Interviewer: Which surface does this nanobody cover on its target, the probable mitochondrial tetraacyldisaccharide 4'-kinase (LPXK) of Arabidopsis thaliana?

Designer: It covers a short strand and the neighbouring helices and loops, a patch that mixes hydrophobic and charged side chains. Every structure and outcome here is a computational prediction, and none comes from an experiment.

Interviewer: The target sequence is: IASSLYGVALQIRRSLYRYSLLQKHRLPVPVISVGNLSWGGNGKTPMVEYISQFLVDSGLTPLILTRGYAGGDEVKMLERHLRGGPVKIGVGANRAATAALFLDKYGCVDSSSLRSFFDLHERAQVWTISEKIGCIILDDGMQHWSLSRDLEIVMLNGLNPWGNGHLMPHGPLREPLLALERADVAVVHHVDLITKQSLRDIENMIQGFKKSIPIFYSKMVPKYLFDVKNARSHVALEALRCASVLCVSAIGSADAFVKSIEMTGAHYVDRLDFSDHHLFEAEDVETMSRRAKGLEHKSNCKPIIVVTEKDYDRDPEILKCLDSYTVLVLCSELQITPILETDVDSFNYTLMKALAAKFYVSS

The starting nanobody is: QVQLVESGGGVVQPGRSLRLSCAASGFTFSSYAMGWYRQAPGKQRELVASISSGGSTINYADSVKGRFTISRDNSKNTMYLQMNSLKPEDTAVYYCARVEIYDSSGYYEVFDYWGQGTQVTVSS

Numbering runs sequentially along each chain, without an antibody scheme. The first trial makes I101V, Y102W, D103E, S104T and Y107S in CDR3. What happens?

Designer: Computed binding goes up, and this becomes the parent sequence, the best so far and the base for further substitutions. The starting nanobody cannot be placed reliably, but this variant can. Its W102 and T104 form backbone hydrogen bonds with target V91 and I89, much as paired strands do. Binder V101 rests against target T98, L101 and F102, while binder E103 lies against F102 and hydrogen-bonds to Y106. The substitutions arrive together, so none takes sole credit.

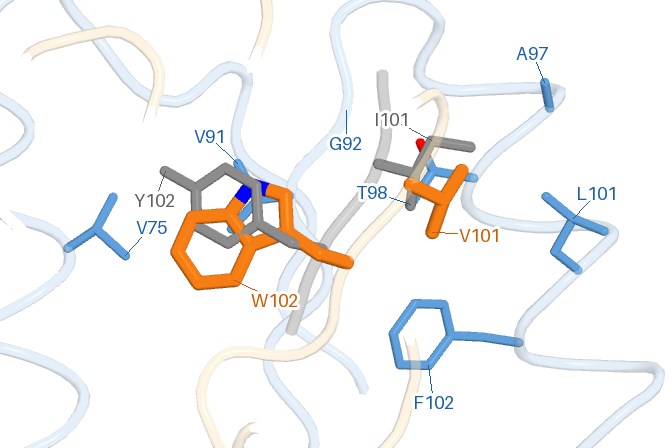
Binder I101V and Y102W, with old side chains gray and new ones orange, near target residues in blue, including V91, T98, L101 and F102. The close-ups each come from a single predicted structure, whose polar contacts are dashed; the text counts only contacts that most of the models share.

Interviewer: What about S31Y, W102Y and S107Y?

Designer: They are expected to reduce affinity, so the parent sequence stays. Binder S31 loses its hydrogen bond to target R67, and neither Y31 nor Y107 finds a lasting partner. Binder Y102 keeps the contacts with target V91, which suggests that the cost lies elsewhere, possibly at 31.

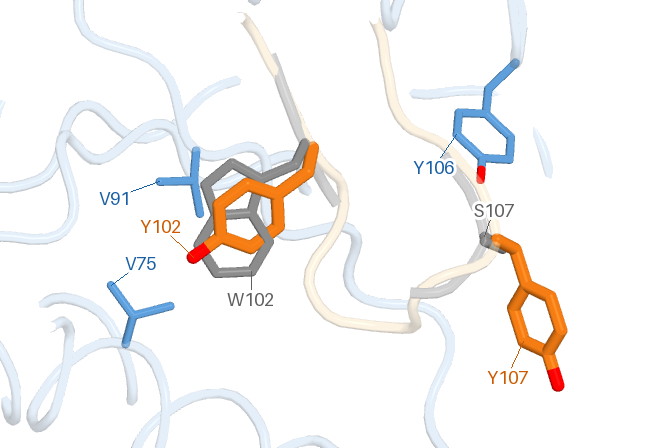
Binder W102Y and S107Y with target V75, V91 and Y106.

Interviewer: And S53Y with W102Y and S107Y?

Designer: That is a predicted loss, and it is discarded. In the parent sequence, S53 of CDR2 hydrogen-bonds to the backbone of target G68, whereas the variant has no dependable placement at all. A bulky ring may not fit so close to that loop, though S53Y is not tried alone.

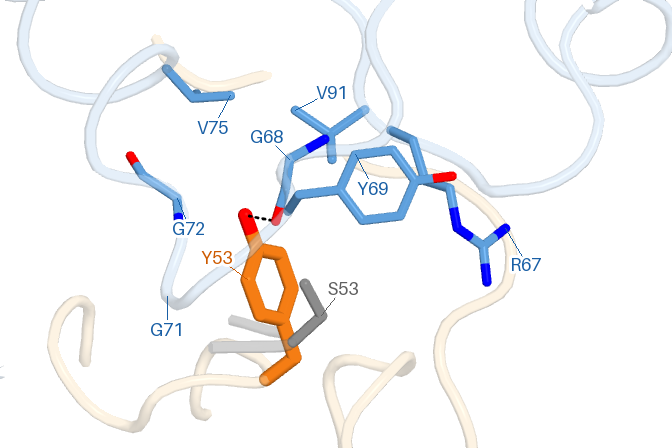
Binder S53Y with target residues including R67, G68 and Y69.

Interviewer: How do W102Y, E109T and V110I fare?

Designer: Computed binding is essentially unchanged, and the parent sequence stands. Binder Y102 holds target V91 as tryptophan does, and position 109 has no stable contact either way. Binder I110 only grazes target L101, where valine sits snugly, while binder S107 gains a backbone hydrogen bond to target K105. These changes may offset each other.

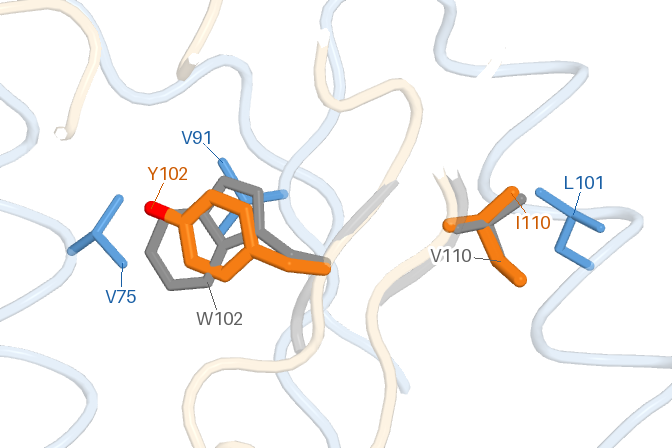
Binder W102Y and V110I with target V75, V91 and L101.

Interviewer: What comes of E100Q, W102Y, T104I and S107K?

Designer: They are expected to enhance affinity and are all carried forward. Binder Q100 settles against target L101, which the glutamate only brushes. Binder I104 keeps its contacts with target E79 and I89 and also reaches V75. Binder Y102 preserves the backbone pairing, and K107 stays peripheral. Removing a charge beside a leucine and adding hydrophobic contact are both plausible reasons.

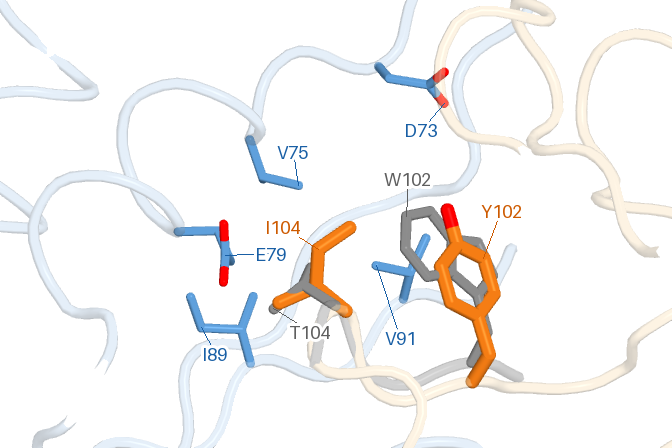
Binder T104I and W102Y with target D73, V75, E79, I89 and V91.

Interviewer: The next trial pairs S50V with I104T. What is the result?

Designer: It is probably a predicted loss, and neither is kept. Binder T104 hydrogen-bonds to target E79 but gives up V75, and the nanobody shifts on the surface. Binder position 50 has no lasting contact before or after, so the cause is uncertain.

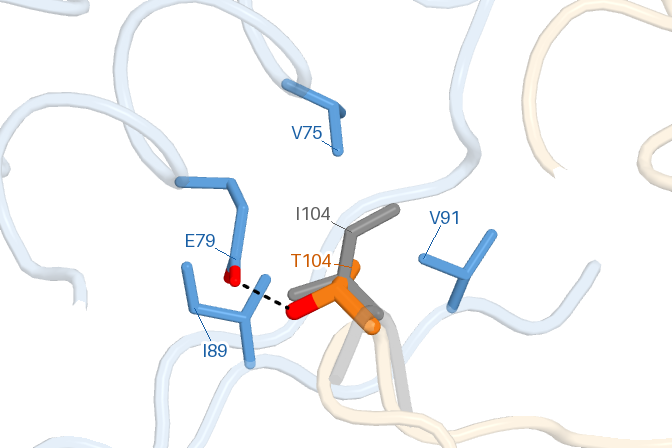
Binder I104T with target V75, E79, I89 and V91.

Interviewer: What does S56D do alone?

Designer: Predicted affinity stays about level, so it is not adopted. Binder S56 hydrogen-bonds to target D73, while the aspartate lies against target G71 and forms a salt bridge with K76. On this charged patch, one polar interaction seems to replace another of similar worth.

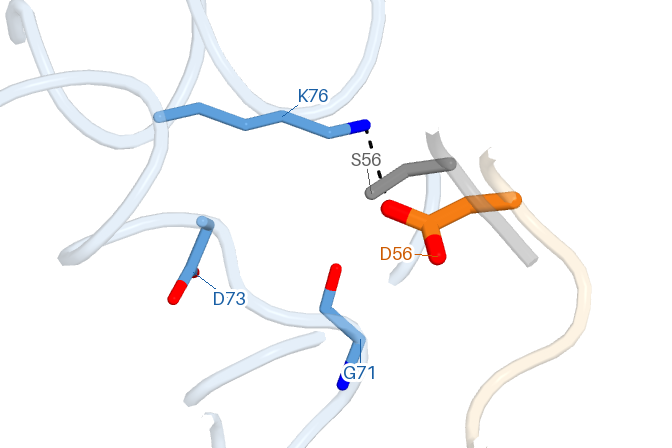
Binder S56D with target G71, D73 and K76.

Interviewer: And Q100L, Y102W and Y108W?

Designer: Computed binding goes down, and the set is dropped. Binder L100 meets target I12 instead of L101 as the nanobody moves. Binder W108 lies against target L101, F102 and K105 but loses the tyrosine's hydrogen bond to the L101 backbone. Binder W102 still pairs with the strand. The grip on the helix may suffer, and new contacts from binder S30 and S31 to target Y69 apparently do not compensate.

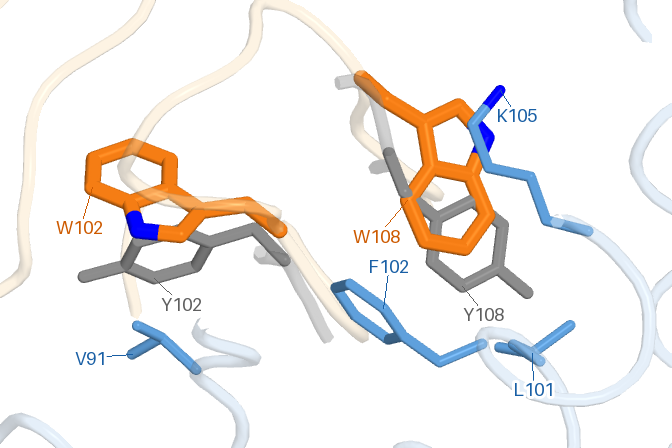
Binder Y108W and Y102W, with the old binder laid onto the new pose, near target V91, L101, F102 and K105.

Interviewer: What follows from S50L, T57Y and Y102W?

Designer: A predicted gain, which gives a new parent sequence. Binder Y57 leans on target K76, which the threonine hardly reaches. Binder L50 has no stable target contact, and W102 keeps the hold on target V91. Elsewhere, binder I104 gains contact with V91, while binder V110 leaves target L101. The ring against the lysine may contribute, but it is not isolated.

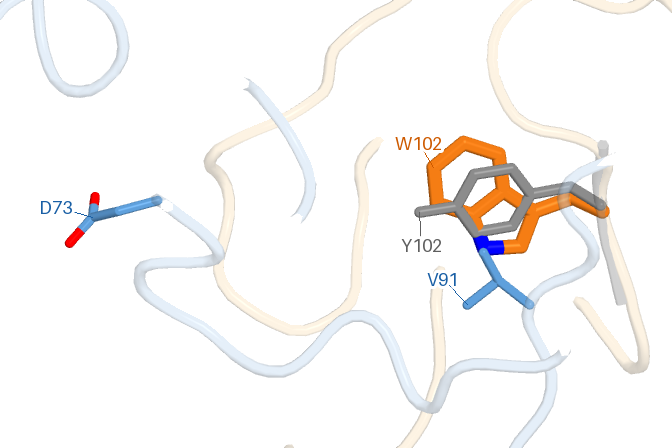
Binder Y102W with target D73 and V91.

Interviewer: How about S30R, S31D, S56D, I104T and E109R?

Designer: Together they are expected to help slightly, and all join the parent sequence. Binder D31 forms a salt bridge with target R67, where serine only skims A93. Binder D56 gains hydrogen bonds involving backbone atoms with target G72 and K76, though it sits near the like charge of D73. Binder T104 keeps its backbone bond to target I89 but loses V75 and V91, and neither new arginine engages the target steadily. The polar gains may narrowly outweigh the costs.

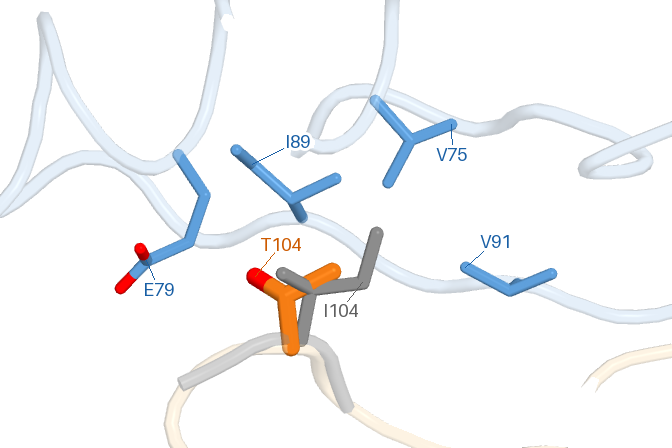
Binder I104T with target V75, E79, I89 and V91.

Interviewer: What happens with R30S and Y57T?

Designer: They are expected to hurt, so the parent sequence is retained. The contacts do not explain it well. Binder position 30 has no steady partner, T57 actually contacts target K76 more fully than the tyrosine now does, and binder V110 regains target L101.

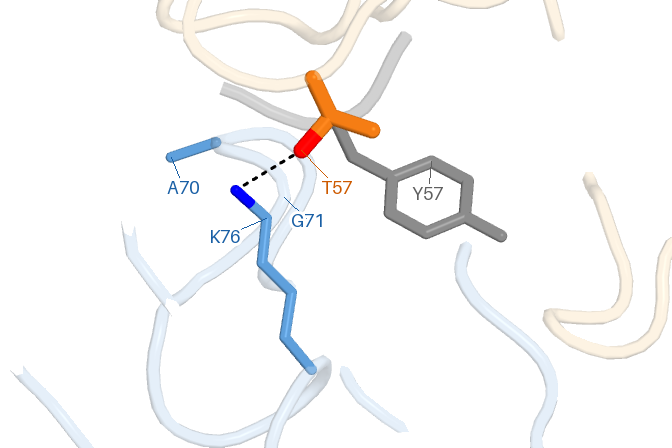
Binder Y57T with target A70, G71 and K76.

Interviewer: And G35S with Y57W?

Designer: Computed binding goes up, and both are kept. Where binder Y57 just grazes target K76, W57 spreads across V75, K76 and E79. The larger ring plausibly covers the valine and the nonpolar stems of the two charged residues. Binder S35 makes no lasting target contact, though it could act indirectly.

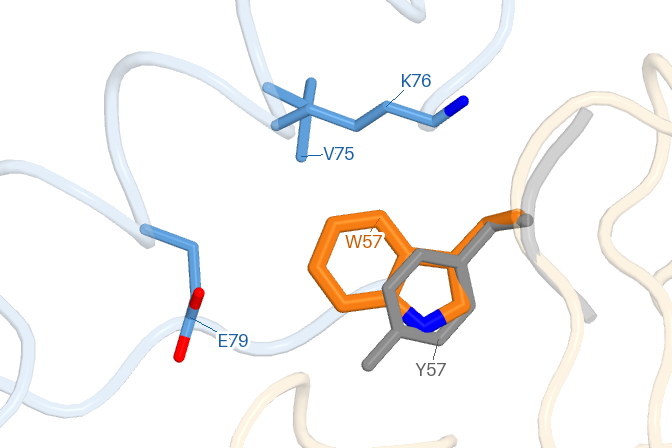
Binder Y57W with target V75, K76 and E79.

Interviewer: What do R30S, L50F and Q100K give?

Designer: A slight predicted loss, so they are set aside. Binder K100 lies against target L101 as glutamine does, and binder positions 30 and 50 remain without steady partners. A charge beside the leucine may be unwelcome, but the contacts show no clear cause.

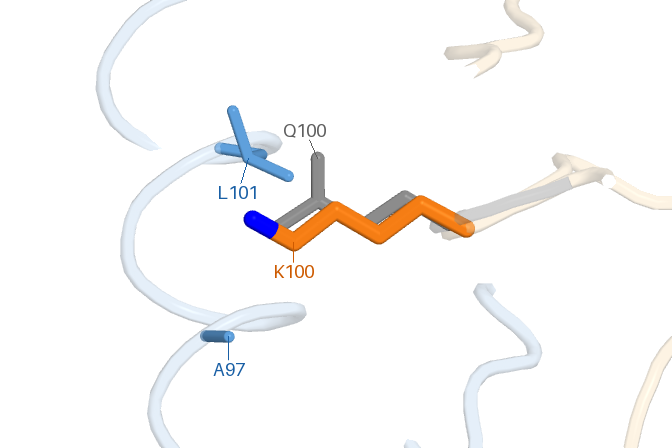
Binder Q100K with target A97 and L101.

Interviewer: And R30S, S35G and Q100K?

Designer: This combination is expected to reduce affinity and is not kept. Binder K100 again meets target L101, and the other positions have no stable contact. The loss is plainer than in the previous trial, hinting that S35 supports the nanobody's own structure, although the two variants also differ at 50.

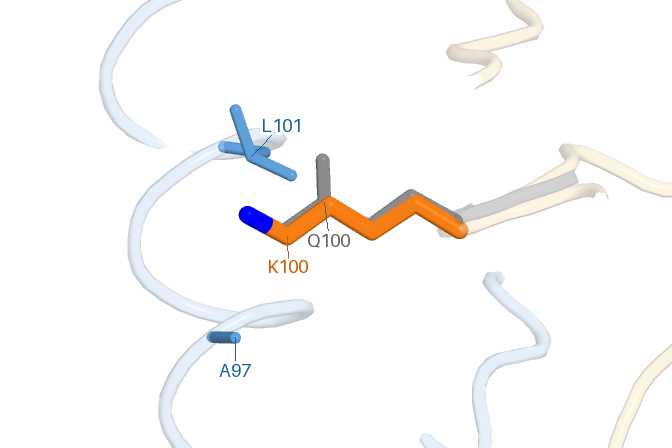
Binder Q100K beside target A97 and L101.

Interviewer: Which design is best overall?

Designer: The parent sequence that emerges from G35S and Y57W, with a large predicted gain over the start and a confidently modelled interface. It carries S30R, S31D, G35S, S50L, S56D, T57W, E100Q, I101V, Y102W, D103E, S104T, Y107K and E109R.

Its sequence is: QVQLVESGGGVVQPGRSLRLSCAASGFTFRDYAMSWYRQAPGKQRELVALISSGGDWINYADSVKGRFTISRDNSKNTMYLQMNSLKPEDTAVYYCARVQVWETSGKYRVFDYWGQGTQVTVSS

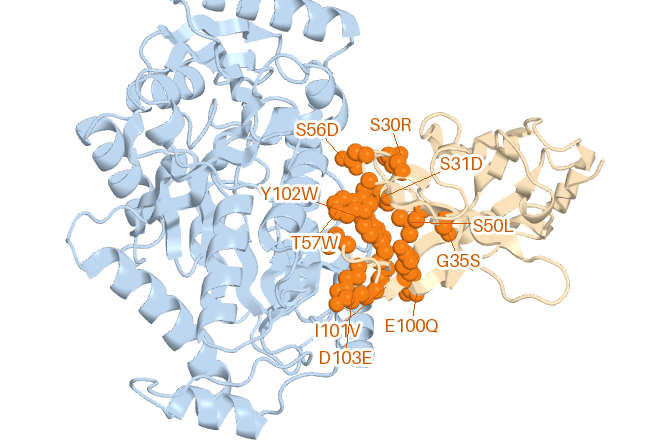
The whole final complex, with the target pale blue, the binder pale orange and side chains that differ from the start as orange spheres.

Interviewer: What does this target want from a binder?

Designer: The predictions favor a CDR3 whose backbone pairs with target V91 and I89, with tryptophan or tyrosine at binder 102 and threonine or isoleucine at 104. They also favor covering the target helix from T98 to Y106, using neutral glutamine at binder 100, compact valines at 101 and 110, and side chains that both pack and hydrogen-bond, E103 and Y108. In CDR2, they favor a large aromatic at 57 over target V75, K76 and E79, beside a small polar or acidic residue at 56.

They lean against tyrosine at binder 31 or 53, leucine or lysine at 100, tryptophan at 108, and undoing R30 or S35, though each of those warnings comes from substitutions made in combination.